The binder covers a mostly helical surface of a rhodanese-related sulfurtransferase from Mucilaginibacter. One helical stretch presents two methionines, an arginine and several glutamines, and a leucine and an asparagine from another lie alongside. The binder is a nanobody (VHH) that meets this patch mainly through CDR2 and CDR3. All structures and effects on binding described here are computed, and none has been measured.

Target sequence: MSLLTELLLSPGTVVVDVRSPEEFNSGHAEASINIPLNELNTRLEELKQMKNIILCCASGMRSQMASQLLKQYGIDCCDGGSWVTIKNYSMN

Starting nanobody: QLQLVESGGGLVQAGGSMRLSCAASGSISGDVMGWHRQAPGKQRELVAAIGIVVTAYDDSVKGRFTISRDNTKNTVYLQMNSLKVEDTAVYYCARLRMATLRADYWGQGTQVTVSS

Co-folded model of the target and the binder:
């Protein structure tokens, strides 16, 4: 069992989808929230209160950038890659 | 109007290295910039992106390519190492919208040909 899979099963884990609102509304992982990549730096207080953060996006490139950004602000997070992958793990 | 001009392409042997440059006509210091490539008969694909302090790479180039910028020269670079024949493409510099990484400005492209 990978660390990502263990975190997804843990109580208090928040999946943050950093895609645009239009992309999120067209489909997203169950129980994920949308904080677009370009808004992360304005919502740091909210993010700091989350126990376990898993970042996701469409292809994994935006979640790479989001992970680096949050870590620069001292916020622990895990790069979860594609939201489809996250959705598929949740179904098992 | 922002103009982007790529240079540095050419012919290189597989396993070799090449550095591309993208000169901007104005300041890009606050912009997200990227390199796309388009192989013959294929769709243009984003391979590397750089924000103010963060970078991202497509899996096909991770560990081999490095994107960088020099804001004092309004220039973006792509260092390409361990080149493969499948890296053969026209490489385009672009300015990207941060939320989607879709390009709103494109350069003219520079050809990179990797020979075996």
């Amino acid at each position: 069992m990978s660390l990502l899979t263990e975190l997804l099963l843990s109580p208090g884990t928040v999946v943050v989808d950093v895609r645009s609102p239009e992309e999120f509304n067209s489909g997203h992982a169950e129980a994920s929230i949308n904080i677009p990549l370009n808004e992360l730096n304005t919502r740091l207080e909210e993010l700091k209160q989350m126990k376990n953060i898993i970042l996701c996006c469409a292809s994994g490139m935006r979640s790479q950038m989001a992970s680096q950004l949050l870590k620069q602000y001292g916020i622990d997070c895990c790069d979860g890659g594609s939201w489809v992958t996250i959705k598929n793990y949740s179904m098992n | 109007q922002l103009q982007l001009v790529e240079s540095g392409g050419g012919l290189v042997q597989a396993g070799g290295s090449m550095r591309l440059s993208c000169a901007a006509s104005g300041s890009i210091s606050g912009d997200v910039m990227g390199w796309h490539r388009q192989a013959p008969g294929k769709q243009r694909e984003l391979v590397a992106a750089i924000g103010i302090v963060v970078t991202a790479y497509d899996d096909s180039v991770k560990g081999r390519f490095t994107i960088s910028r020099d804001n004092t020269k309004n220039t973006v670079y792509l260092q390409m190492n361990s080149l493969k024949v499948e890296d053969t493409a026209v490489y385009y510099c672009a300015r990207l919208r941060m939320a989607t990484l879709r390009a709103d400005y494109w350069g003219q492209g520079t050809q990179v040909t990797v020979s075996s």

Residues are numbered sequentially along each chain, not by an antibody scheme. Each design makes one mutation in the incumbent, the best nanobody so far, and is compared with it.

## Design 1: A99Y

A99 in CDR3 makes a backbone hydrogen bond to target R62. Replacing it with tyrosine is expected to reduce affinity, so the starting design remains the incumbent. The variant cannot be placed reliably on the target, leaving its contacts unknown. The ring may be too bulky for this spot.

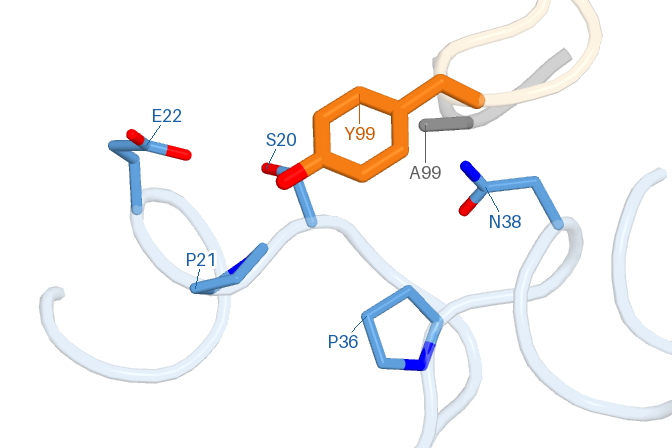
A99Y, with the old side chain in gray, the new one in orange, and target S20, P21, E22, P36 and N38 in blue. The close-ups each come from a single predicted structure, whose polar contacts are dashed; the description keeps to bonds found in a majority of the models.

## Design 2: L101I

L101 in CDR3 rests against target M61, R62 and M65. With isoleucine here, affinity is expected to fall, and leucine stays. No dependable binding geometry emerges. Since the two residues are isomers, shape probably matters: isoleucine branches nearer the backbone and may fit less well against the methionines.

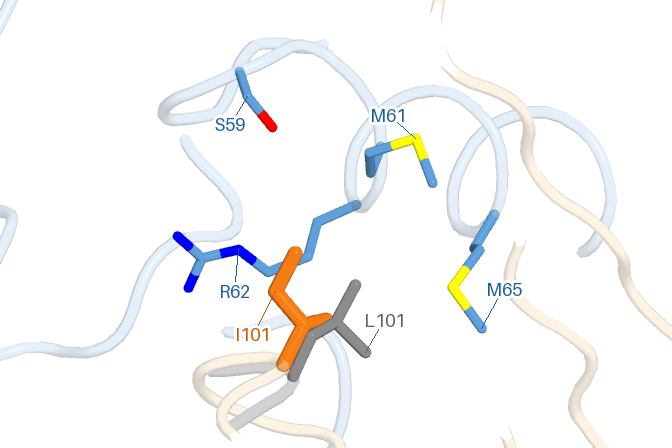
L101I with target S59, M61, R62 and M65.

## Design 3: A49Y

This mutation puts tyrosine at A49, a CDR2 residue that only grazes target M61. It is expected to reduce affinity sharply and is dropped. The modelled complex is too uncertain to supply contacts, but a plausible reading is that alanine occupies a space too small for a ring.

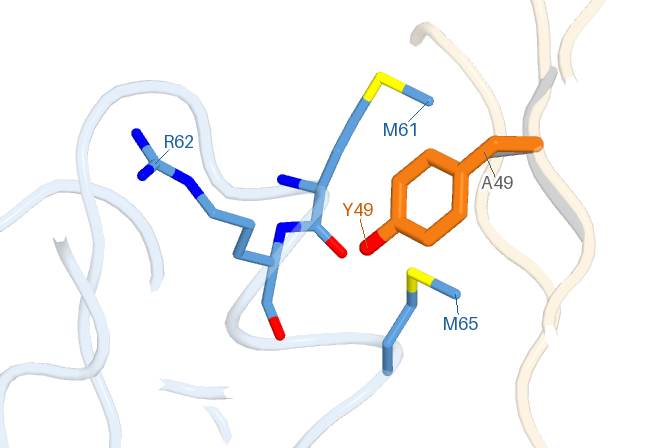
A49Y laid onto the earlier design's pose, with target M61, R62 and M65.

## Design 4: A99E

Glutamate replaces A99, whose backbone bonds to target R62. The mutation is expected to enhance affinity, and this design becomes the incumbent. E99 keeps the same hydrogen bond, so the contacts alone do not explain the gain. Its negative charge may complement R62, and its flexible side chain may fit where tyrosine's ring does not.

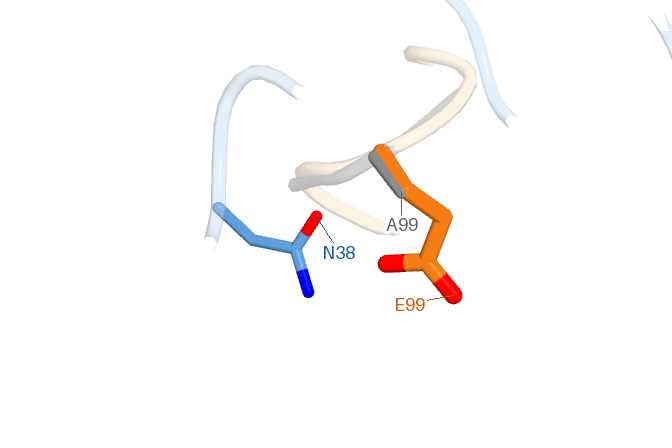
A99E with target N38.

## Design 5: G51A

G51 in CDR2 lightly brushes target M65, and alanine adds a methyl group to it. Expected affinity is about the same, so the incumbent keeps glycine. A51 touches M65 just as faintly, suggesting that the methyl is tolerated but buries little extra surface.

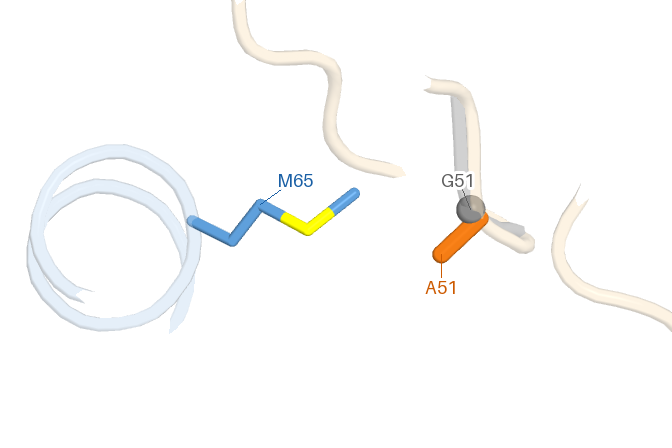
G51A with target M65.

## Design 6: Y57W

Y57 in CDR2 hydrogen-bonds through its backbone to target Q64. Tryptophan in its place is expected to reduce affinity greatly and is not kept. The nanobody's position on the target becomes uncertain. Although the bond uses the main chain, a larger ring could shift the segment that carries it.

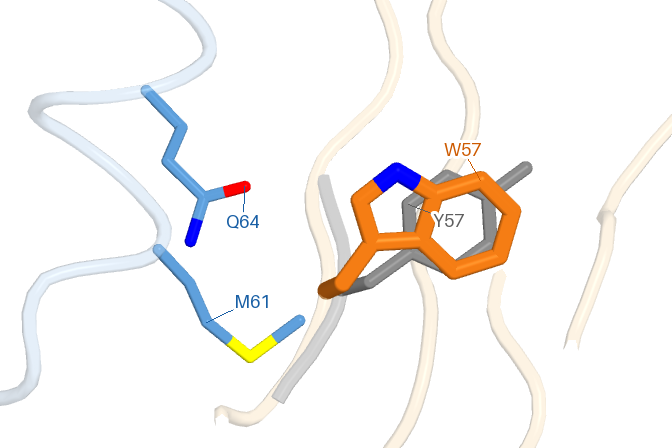
Y57W with target M61 and Q64.

## Design 7: I50W

Here tryptophan replaces I50, a CDR2 residue in marginal contact with target M65. A large reduction in affinity is expected, and the incumbent stands. There is no trustworthy model of the new contacts. Because isoleucine hardly engages the target, the added bulk may instead disturb the nanobody's own packing.

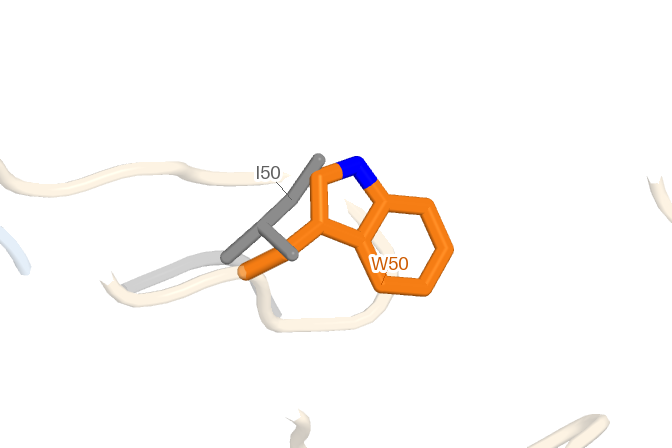
I50W, with no target residue close enough to be drawn.

## Design 8: V54Y

In the incumbent, V54 of CDR2 nestles against target M65, Q68 and L69. Changing it to tyrosine is expected to reduce affinity severely, so valine is retained. The prediction settles on no clear binding mode. Valine probably sits too close to the helix to leave room for an aromatic ring.

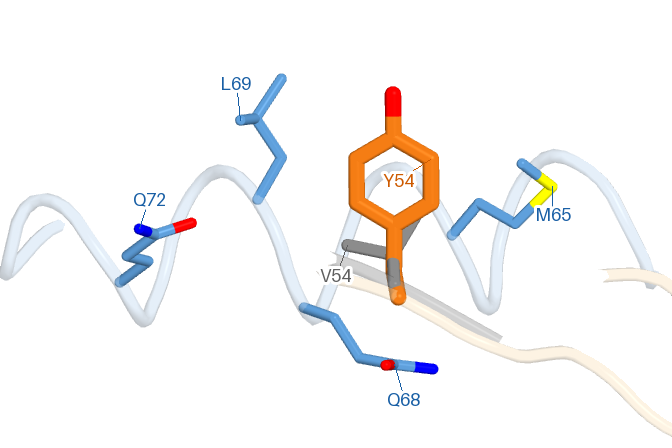
V54Y with target M65, Q68, L69 and Q72.

## Design 9: V54I

Isoleucine adds one carbon to V54 where it meets target M65, Q68 and L69. This too is expected to reduce affinity greatly, and it is discarded. Again the complex is poorly defined. Taken with V54Y, the result suggests a snug site where even a small, chemically similar enlargement is costly.

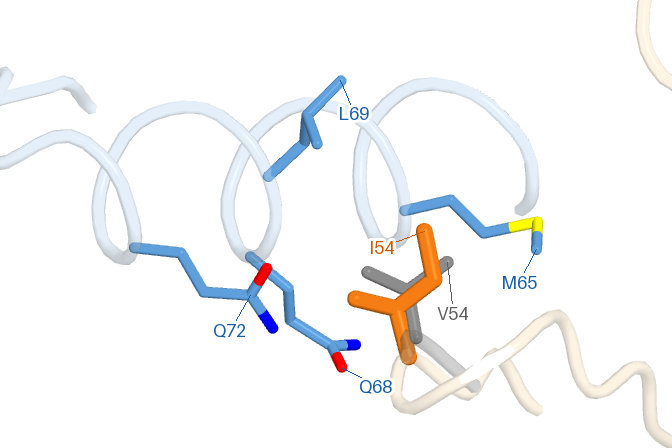
V54I with target M65, Q68, L69 and Q72.

## Design 10: D58E

D58 in CDR2 makes glancing contact with target M61, and glutamate lengthens it while keeping its charge. The mutation is expected to leave affinity essentially unchanged and is not carried forward. E58 still only skims M61, so the extra reach appears to find no new partner.

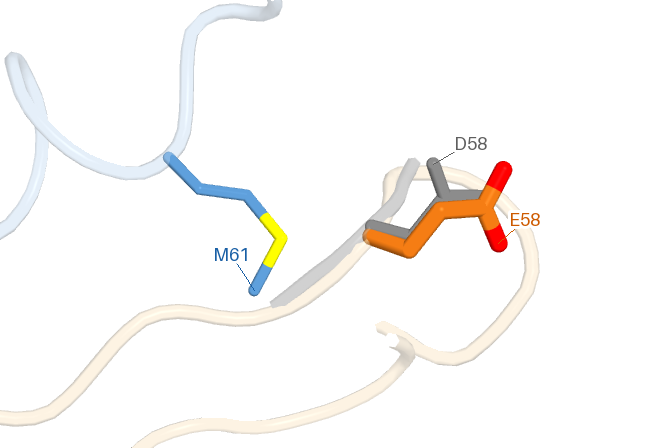
D58E with target M61.

## Design 11: M98G

M98 in CDR3 lies against target L37 and N38, and glycine removes its side chain. The expected result is much lower affinity, so methionine stays. No reliable bound arrangement is predicted. Lost packing is a likely cause, and glycine may also loosen the loop that carries nanobody E99 and L101.

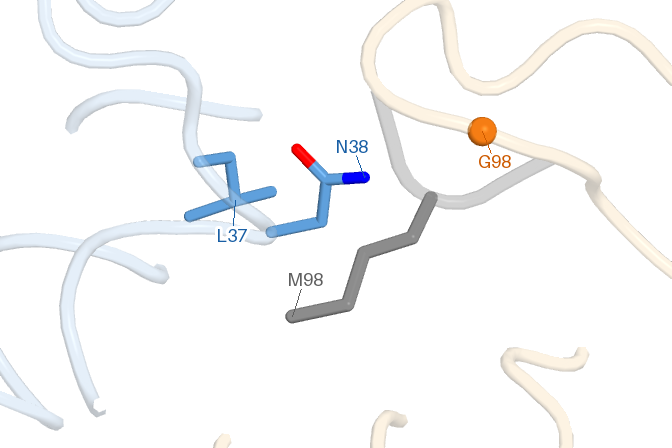
M98G with target L37 and N38.

## Design 12: I50V

Valine trims one carbon from I50, which scarcely reaches target M65. No appreciable change in affinity is expected, and the incumbent keeps isoleucine. V50 has the same faint contact. Read alongside I50W, this suggests a position that accepts a slightly smaller aliphatic residue but not a large ring.

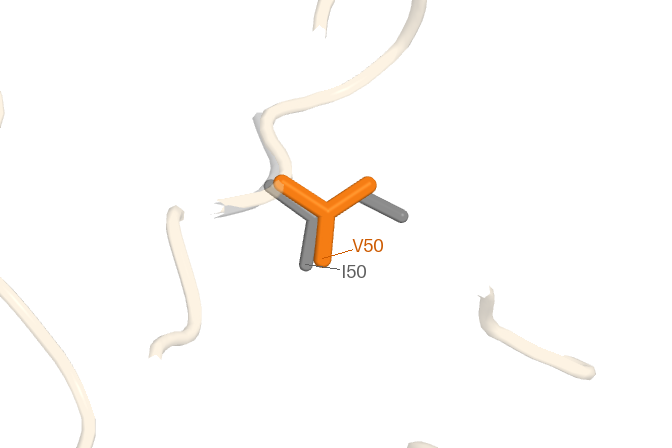
I50V, with no target residue near enough to be shown.

## Design 13: V53G

V53 in CDR2 both leans on target Q72 and forms a backbone hydrogen bond with it. Glycine here is expected to enhance affinity, and V53G/A99E becomes the incumbent. G53 keeps the bond and loses the packing, which does not by itself explain a gain. Glycine's wider range of backbone angles may let the loop meet the helix with less strain.

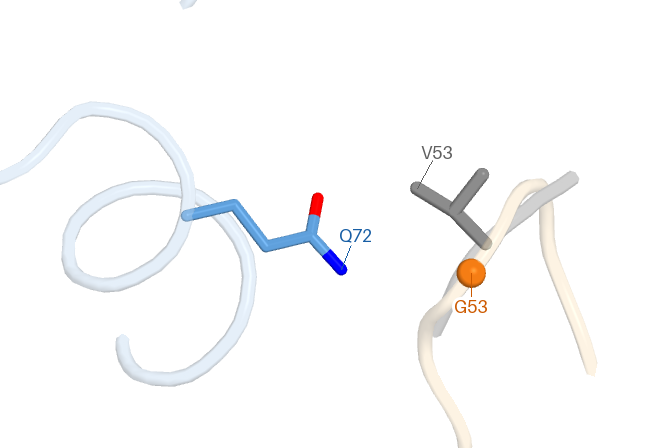
V53G with target Q72.

## Design 14: M98V

Short, branched valine takes the place of M98, next to target L37 and N38. It is expected to reduce affinity and is set aside. V98 still contacts both residues, so the loss is not a matter of missing partners. Methionine's long, flexible chain probably covers this surface better than either valine or glycine can.

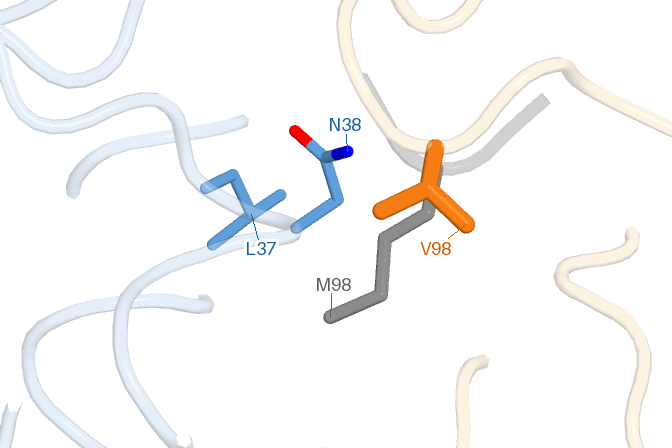
M98V with target L37 and N38.

## Design 15: G51N

Asparagine brings a polar amide to G51, at the fringe of target M65. Affinity is expected to drop, and glycine remains. Contact with M65 is still minimal and offers no clear explanation. Given that alanine is tolerated, asparagine may be too large or too polar for the space beside the methionine.

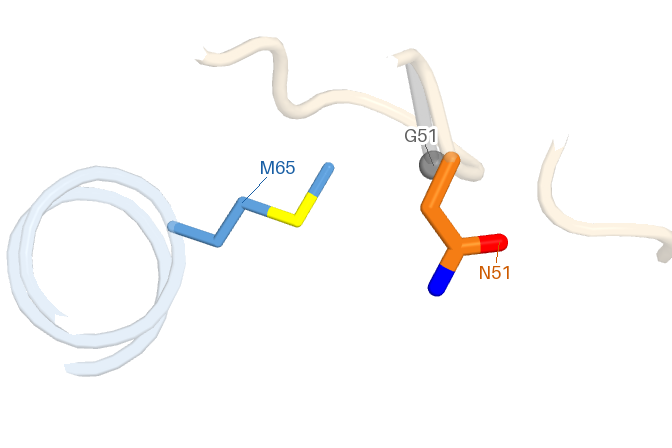
G51N with target M65.

## Design 16: I52M

I52 in CDR2 has no consistent contact with the target. Mutating it to methionine is expected to enhance affinity, making this design the incumbent. M52 reaches target L37, M65 and L69, while nanobody M98 loses its contact with L37. The longer, unbranched chain seems to reach a hydrophobic patch that isoleucine misses, gaining more than M98 gives up.

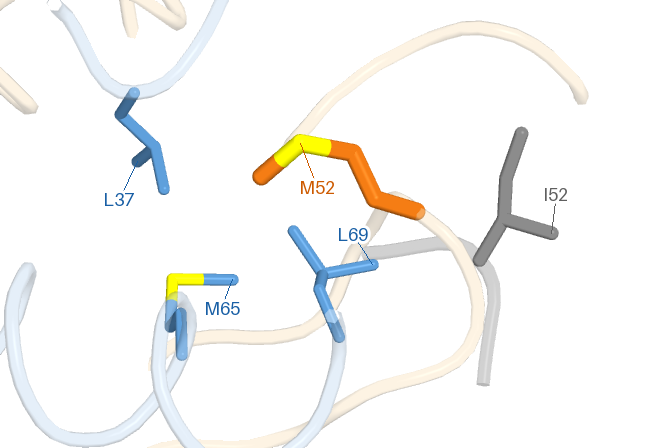
I52M with target L37, M65 and L69.

## The best design

The best design overall is I52M/V53G/A99E. It is expected to have much higher affinity than the starting nanobody, although its interface is predicted with only moderate confidence.

Final nanobody: QLQLVESGGGLVQAGGSMRLSCAASGSISGDVMGWHRQAPGKQRELVAAIGMGVTAYDDSVKGRFTISRDNTKNTVYLQMNSLKVEDTAVYYCARLRMETLRADYWGQGTQVTVSS

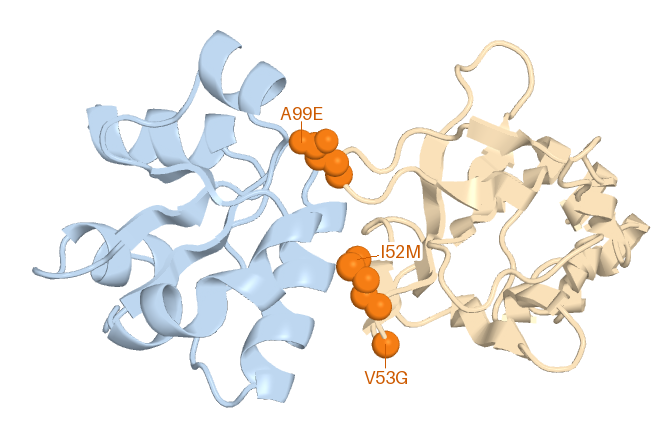
The whole final complex, with the target in pale blue, the nanobody in pale orange and the side chains that differ from the start as orange spheres.

## What this target wants

The predictions favor a binder that combines backbone hydrogen bonds with closely fitted hydrophobic side chains. The main chain of nanobody G53, T55 and Y57 bonds to target Q72, Q68 and Q64, respectively. Nanobody L46, V54, A56 and L101 cover the area around target M61 and M65, and a long, flexible methionine at position 52 spans target L37, M65 and L69. Among the residues compared, glycine is favored at 53, valine at 54, tyrosine at 57 and leucine at 101.

In CDR3, the predictions also favor methionine at 98, against target N38, and glutamate at 99, whose backbone bonds to target R62. In the final model E99 touches target S20 and N38 as well, but it lies near the like charge of target E22, so its surroundings may not be wholly favorable.

The main thing they disfavor is bulk in the form of new or larger aromatic rings, at nanobody positions 49, 50, 54, 57 and 99. Shortening M98 or placing asparagine at 51 also lowers predicted affinity. Conservative mutations are roughly neutral at the lightly engaged positions 50, 51 and 58, but at the well-packed positions 54 and 101, even isoleucine is expected to reduce affinity.